# Side-chain requirements of a minibinder against ThiQ

A helical tyrosine is the landmark of the site studied here on ThiQ, the thiamine import ATP-binding protein of Gammaproteobacteria. The site extends from this ring across loops bearing aromatic and polar side chains, and a three-helix, 72-residue minibinder is modelled against it.

Target sequence: MLSFDVSYHWHNFHAHYQAQLALGVTSILGASGGGKSTLLSLLGGYIEGQGSLQFAGQELLSLAPYERPITTLFQSDNLFPQLSVWDNIAIGLSPSRALSQAQQDKVNWALAQVQLQQHSDKFPDQLSGGQAQRVAIARVLVREKPILLLDEPFSALDPKLRSDMLHLIKTLTEQYQWTTIMVTHSPMDAILLGGQVLLVEEGKVAAQVPASVLRDPPSDSPFNRYLHVSPVAK

Starting binder sequence: MLSLEEASKKAEEKAEKLTPKLKTMSKEELKELHKEVGKKYVEVMGDPNSSFEDQQYYFKALRDVEEEYEKR

Predicted structure:
């Protein structure tokens, strides 16, 4: 259970996010500029907020980002083209890539999770777009954190590859009992992933529902209004 | 206009220049630097229009600061 009640103020922007998230996938929807990325930055510890952020009975808000049981995959999290697949994953764990045996085992584990065991010696220019994306995911996985934040990770991908990556995330989240939080502009991503959906508007959690509700939201739901005005919803 | 490989190598070289400075910093200075680098990291990595060189630099720089801090 990840629980937060966090306030943040920056110039004229005022935010107050409050929710409780179970294990599994939670998708975050909302208009651009509504505070979705601010929420992820607060959870990750990259900006300072006030209030509480609790996971497994531990308060996280006072912890530095690297001390939190949280890792983040960003949209612009690209591979180093001069490094092999193995080295691109290893750098996620240690920037020197001088790995202990235990750390090497983590890299091999991550390669297996993304089905790239046979490609560890290849370089990014020898990979399909899908394989390159899987390496980026593996680079996040080696940190072995129970909370995974994904900030529009697949927005630039063609629909088939995007679907494949979403299924991979869903499968790994279920298998390892993670708390996975994904910011997306696509309600279809949320429906595919399942779990819960937060609507973030004007720096607040305006609503929280099961993802299945998005298929036919009640007429008085904030999600109904969001889906009818959002260009991405169509 | 740099190729992706050239931009990534420049980013790595830039981050490597940071390493000697990190070793001379106190734990408190590293904590403050981590906040500054972390803020830039989030801004750059979350912006699809940011340069590839900046994305690669801040990815590595943030981890370099983290690793040095953990040694203390």
């Amino acid at each position: 259970m990840l629980s937060f009640d966090v306030s943040y103020h920056w110039h004229n922007f005022h935010a107050h996010y409050q929710a409780q998230l179970a294990l599994g996938v939670t998708s975050i929807l909302g208009a651009s500029g509504g505070g979705k990325s601010t929420l992820l930055s607060l959870l990750g510890g990259y900006i300072e907020g006030q209030g509480s952020l609790q996971f497994a009975g531990q308060e996280l808000l006072s912890l530095a980002p690297y001390e939190r049981p949280i890792t983040t995959l960003f949209q612009s999290d690209n591979l180093f083209p001069q490094l092999s697949v193995w080295d691109n994953i290893a750098i996620g764990l240690s920037p020197s890539r001088a790995l202990s045996q235990a750390q090497q085992d983590k890299v091999n584990w991550a390669l297996a999770q993304v089905q790239l065991q046979q490609h560890s010696d290849k370089f990014p220019d020898q990979l399909s777009g899908g394989q390159a994306q899987r390496v980026a995911i593996a680079r996040v996985l080696v940190r072995e954190k129970p909370i995974l934040l994904l900030d529009e990770p697949f927005s630039a991908l063609d629909p088939k590859l995007r679907s494949d990556m979403l299924h991979l995330i869903k499968t790994l989240t279920e298998q390892y009992q993670w708390t996975t939080i994904m910011v997306t502009h696509s309600p279809m991503d949320a429906i595919l992933l399942g779990g819960q959906v937060l609507l973030v508007e004007e720096g607040k959690v305006a609503a929280q529902v099961p993802a299945s509700v998005l298929r036919d939201p009640p007429s008085d739901s904030p999600f109904n209004r969001y889906l009818h005005v959002s260009p991405v919803a169509k | 206009m740099l190729s992706l490989e050239e931009a990534s190598k420049k980013a790595e070289e830039k981050a490597e220049k940071l390493t000697p400075k990190l070793k001379t910093m106190s734990k408190e200075e590293l904590k403050e630097l981590h906040k500054e680098v972390g803020k830039k990291y989030v801004e750059v990595m979350g912006d699809p229009n940011s340069s590839f060189e900046d994305q690669q630099y801040y990815f590595k720089a943030l981890r370099d600061v983290e690793e040095e801090y953990e040694k203390r």

The tyrosine, target Y66, meets binder helices 2 and 3, while helix 1 lies beside target P81 and Q82. All structures and outcomes below are computed predictions, and no binding has been measured. Each mutant is made from, and compared with, the current lead, meaning the best design up to that point.

## 1. M45Y

Binder M45, in helix 2, rests against target F74 and D77 and forms backbone hydrogen bonds with target S76. With tyrosine in its place, the mutant ranks far worse than the starting design. No reliable pose is obtained, but a rigid ring may fit poorly where a flexible chain can bend around F74.

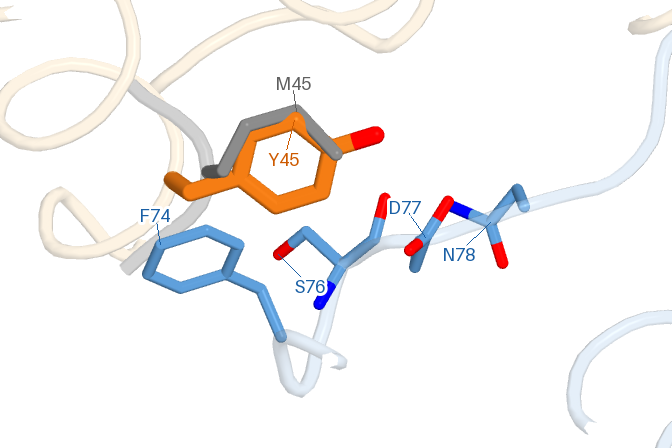
M45Y laid onto the earlier design's pose, with the old side chain gray, the new one orange and target F74, S76, D77 and N78 blue. These views use one predicted model apiece and draw its polar contacts as dashes; the text counts only contacts that most of the models share.

## 2. L4W

L4W enlarges a helix 1 residue that only grazes target P81. Predicted affinity is much lower, and leucine stays. The mutant cannot be placed with confidence, so crowding of the target loop by the indole is only a possible explanation.

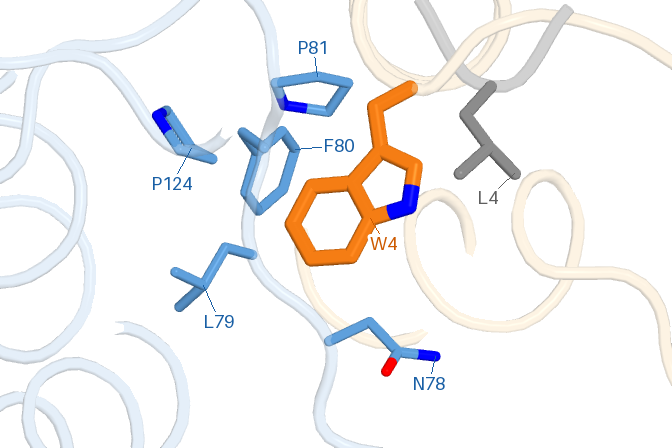
L4W overlaid on the earlier pose, with target N78, L79, F80, P81 and P124.

## 3. H34E

Binder H34, in helix 2, lies against target P65 and Y66, and H34E exchanges its ring for a carboxylate. This mutant ranks far worse and is set aside. Its binding geometry is uncertain; in this sequence, the charge perhaps finds nothing to make up for the lost ring packing.

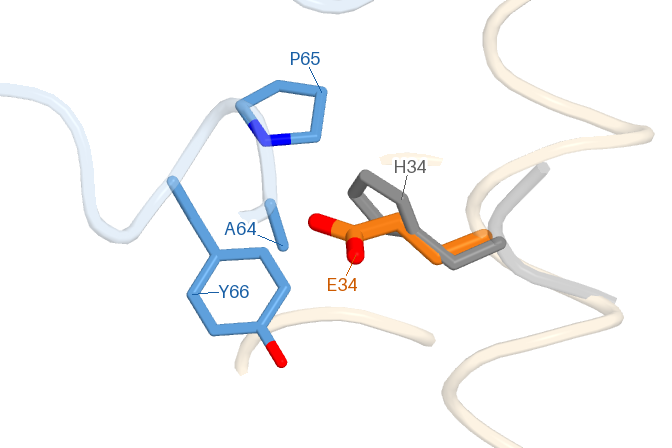
H34E superimposed on the earlier pose beside target A64, P65 and Y66.

## 4. M45I

Isoleucine replaces the binder methionine that contacts target F74, S76 and D77. Predicted affinity is lower, so the starting design remains the current lead. No dependable pose emerges. Since both residues are hydrophobic, the likely difference is shape, as isoleucine is shorter and branches next to the backbone.

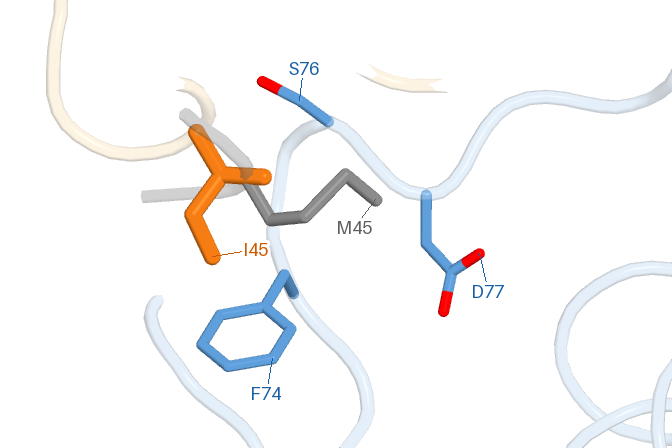
M45I on the earlier pose, with target F74, S76 and D77.

## 5. V44N

V44N puts a polar amide at a helix 2 position that has only marginal contact with target S76. The mutant ranks far worse and is dropped. It lacks a trustworthy pose, and so small a contact does not explain the loss. Asparagine may instead destabilize the binder's own helix or its internal packing.

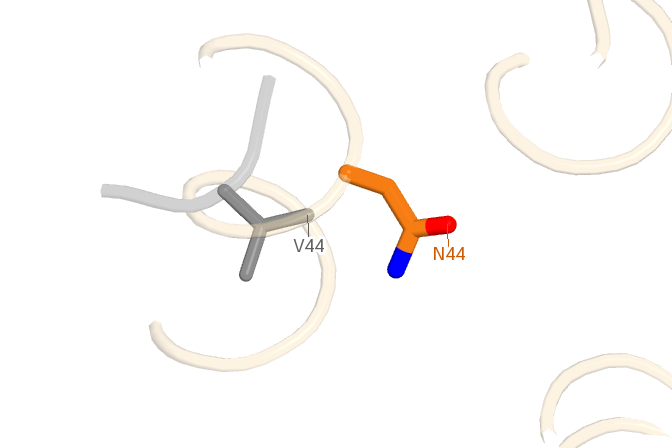
V44N laid onto the earlier pose, with no target residue near enough to draw.

## 6. E5K and Y69L

E5K reverses the charge of a helix 1 residue touching target Q82, and Y69L removes a helix 3 ring that rests on target Y66. Together they give higher predicted affinity, and this mutant becomes the current lead.

Binder K5 now lies against target P81, while binder L69 keeps the contact with target Y66, which evidently needs no aromatic partner here. Lysine may suit the local electrostatics, or leucine may fit more neatly, but the two contributions cannot be separated.

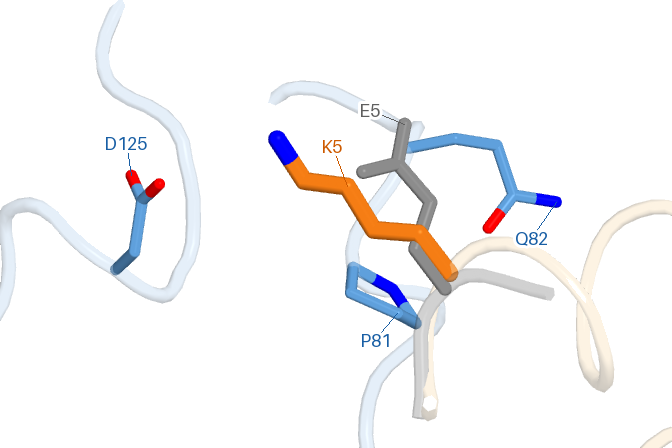
E5K with target P81, Q82 and D125.

## 7. Y41R

Binder Y41, in helix 2, sits against the rings of target Y46 and F74. When it becomes arginine, predicted affinity is far lower, and the current lead stands. The new contacts cannot be reliably assigned. A flexible, charged side chain is probably a poor substitute for a ring in this aromatic patch.

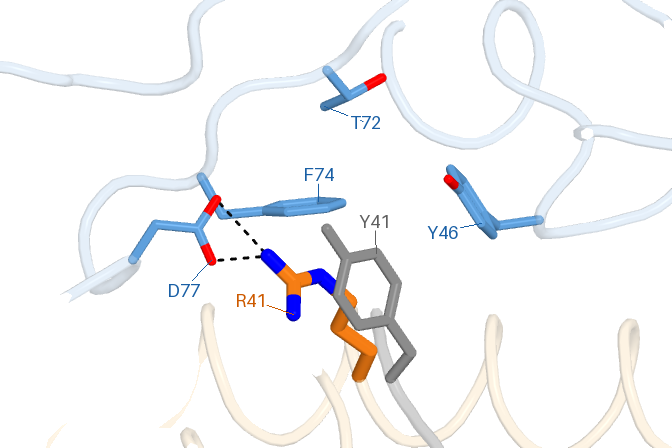
Y41R with target Y46, T72, F74 and D77.

## 8. L4K

L4K places a charge where binder L4 brushes target P81. The mutant ranks better, and the mutation joins E5K and Y69L in the current lead. Lysine also scarcely reaches P81, so contacts do not account for the gain. A flexible, water-compatible residue may suit this edge better than leucine or the bulky tryptophan.

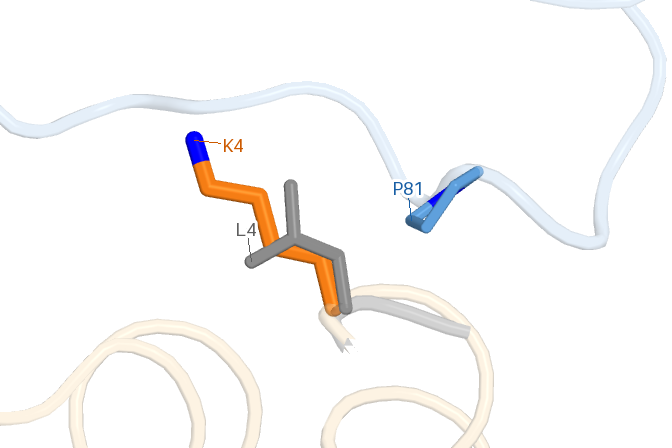
L4K beside target P81.

## 9. E16I and H34I

Isoleucine replaces both binder E16, a helix 1 residue with no persistent target contact, and binder H34, which meets target P65 and Y66. The pair ranks far worse, and neither is kept. No pose is well supported. Poor packing at position 34 or the loss of a helix-stabilizing charge at position 16 could be responsible.

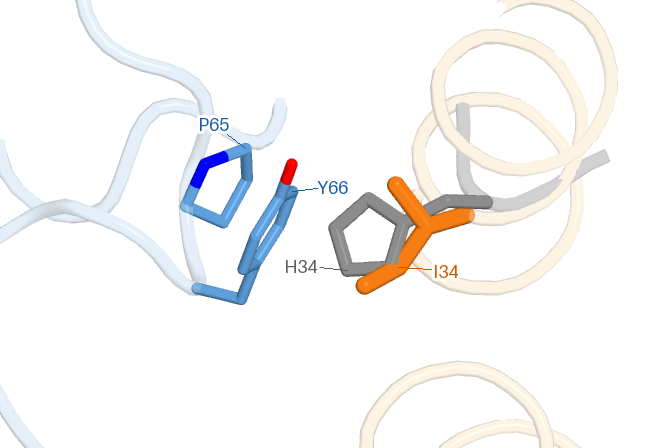
H34I overlaid on the earlier pose, with target P65 and Y66.

## 10. G46Q and K60L

G46Q adds a side chain in helix 2, where glycine hardly reaches target F74. K60L removes the charge from a helix 3 residue lying on target P95. Predicted affinity is higher, and both mutations are carried forward.

Binder Q46 packs against target F74 and hydrogen bonds to target S41, while binder L60 contacts target F80, I91 and P95. Elsewhere, binder M45 gains packing against target S76, but binder Q55 loses its hydrogen bond to target N78 and binder E67 leaves target P95. Fuller coverage of hydrophobic surface plausibly outweighs these losses, although neither mutation is tested alone.

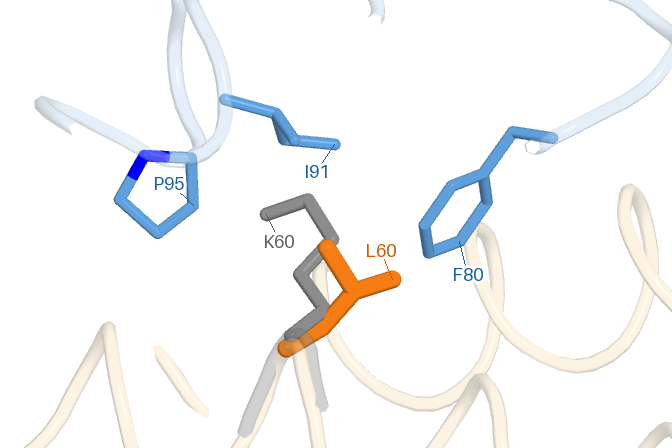
K60L with target F80, I91 and P95.

## 11. E70K

In the current lead, binder E70, near the end of helix 3, only skims target Y66. Reversing its charge leaves predicted affinity essentially unchanged, and the mutation is not adopted.

Binder K70 settles against target Y66, binder E67 regains target P95, and binder R63 is no longer close to the like charge of target R143. However, binder M45 loses its packing with target D77, as does binder D64 with target P95. These shifts may simply cancel.

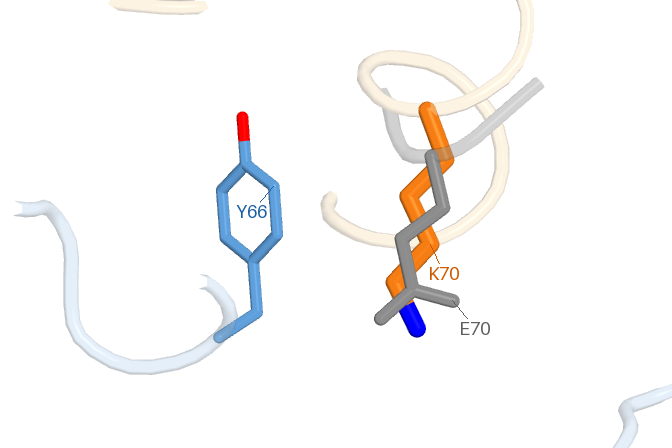
E70K beside target Y66.

## 12. H34E

H34E is now made in the current lead, where the histidine still lies against target P65 and Y66. The mutant ranks better and takes over as the current lead.

Binder E34 preserves both contacts and adds a hydrogen bond to the backbone of target Y66. Binder K31 also comes to rest on that tyrosine, binder V42 reaches target F74, and binder Q55 recovers its hydrogen bond to target N78.

The same mutation ranks far worse in the starting design, so its effect depends on the mutations accepted in between. Those may steady the interface enough for the carboxylate to find its backbone partner. Y69L, which also borders target Y66, is one candidate, but no mutant isolates its role.

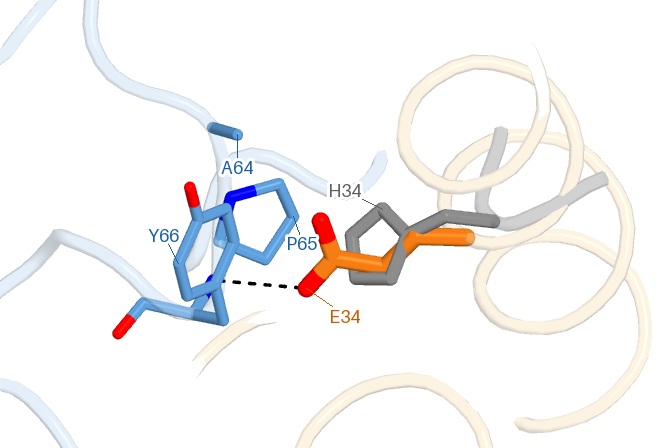
H34E with target A64, P65 and Y66.

## 13. K4R and M45A

K4R keeps a positive charge at the glancing contact with target P81, while M45A truncates the side chain that covers target F74, S76 and D77. Predicted affinity is much lower, and both are discarded. Without a credible pose, lost methionine packing is the likeliest inference, though the arginine may contribute.

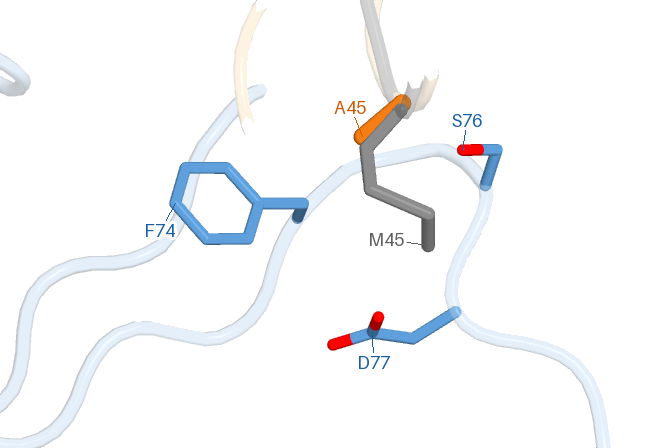
M45A with target F74, S76 and D77.

## 14. E12K

Binder E12, in helix 1, hydrogen bonds to target Q82 and forms a salt bridge with target R97. The lysine mutant ranks far worse, leaving the current lead in place. Its pose is unresolved, but charge reversal would be expected to turn attraction to R97 into repulsion.

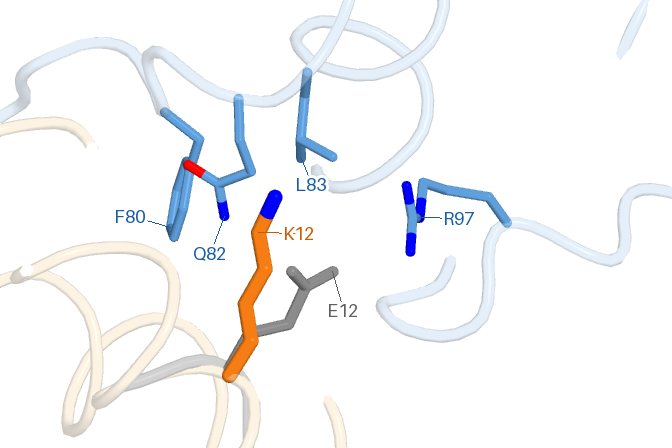
E12K superimposed on the earlier pose, with target F80, Q82, L83 and R97.

## 15. K4M and M45Y

K4M removes the charge near target P81, and M45Y puts a ring in place of the methionine on target F74, S76 and D77. This combination ranks far worse and is not retained. It yields no reliable geometry. The result agrees with that of M45Y alone in the starting design, although an added cost from K4M cannot be excluded.

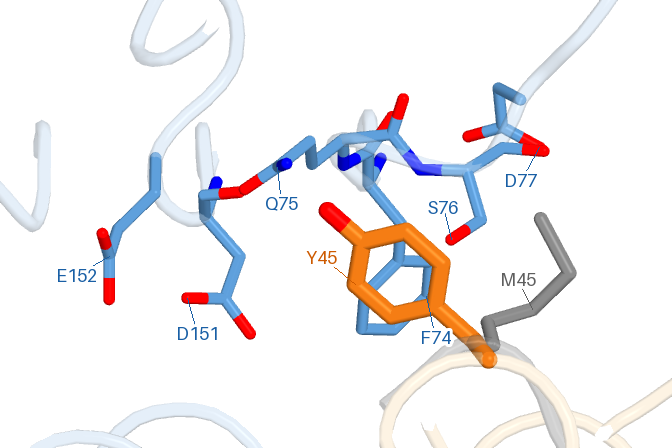
M45Y laid onto the earlier pose, with target F74, Q75, S76, D77, D151 and E152.

## The final design and what the target favors

Mutant 12 is the best of the series. It carries L4K, E5K, H34E, G46Q, K60L and Y69L, has a confidently predicted interface, and ranks far better than the starting design.

Final binder sequence: MLSKKEASKKAEEKAEKLTPKLKTMSKEELKELEKEVGKKYVEVMQDPNSSFEDQQYYFLALRDVEEELEKR

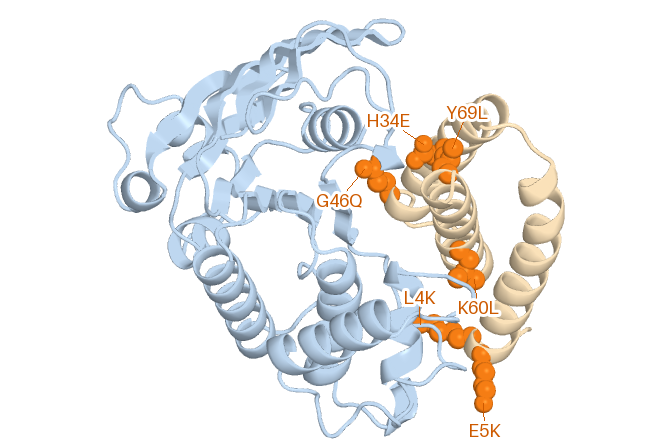
The whole final complex, with the target pale blue, the binder pale orange and side chains that differ from the start as orange spheres.

The predictions favor a binder that covers the target's aromatic patches with closely fitting side chains. Around target F74, they favor the flexible methionine at binder position 45 and the tyrosine ring at 41. Around target F80, binder F59 and L60 supply hydrophobic packing. L60 is supported only jointly with binder Q46, which touches target F74 and, in the final model, hydrogen bonds to target D151. At target Y66, binder L69 suffices for packing, and binder E34 is favored in the later sequence but not in the starting one.

Polar contacts surround these patches. The predictions favor an acid at binder position 12, facing target R97, and lysine at the peripheral position 4; lysine at 5 is supported only together with L69. Binder K35 and E66 form salt bridges with target E48 and R143 respectively, and binder Q55 and Q56 hydrogen bond to the loop at target N78, although these positions, like 59, are never varied.

The changes to avoid, on these predictions, are tyrosine or isoleucine (and probably alanine) at binder position 45, a positive charge at 12 or 41, tryptophan at 4, asparagine at 44, and the paired isoleucines at 16 and 34.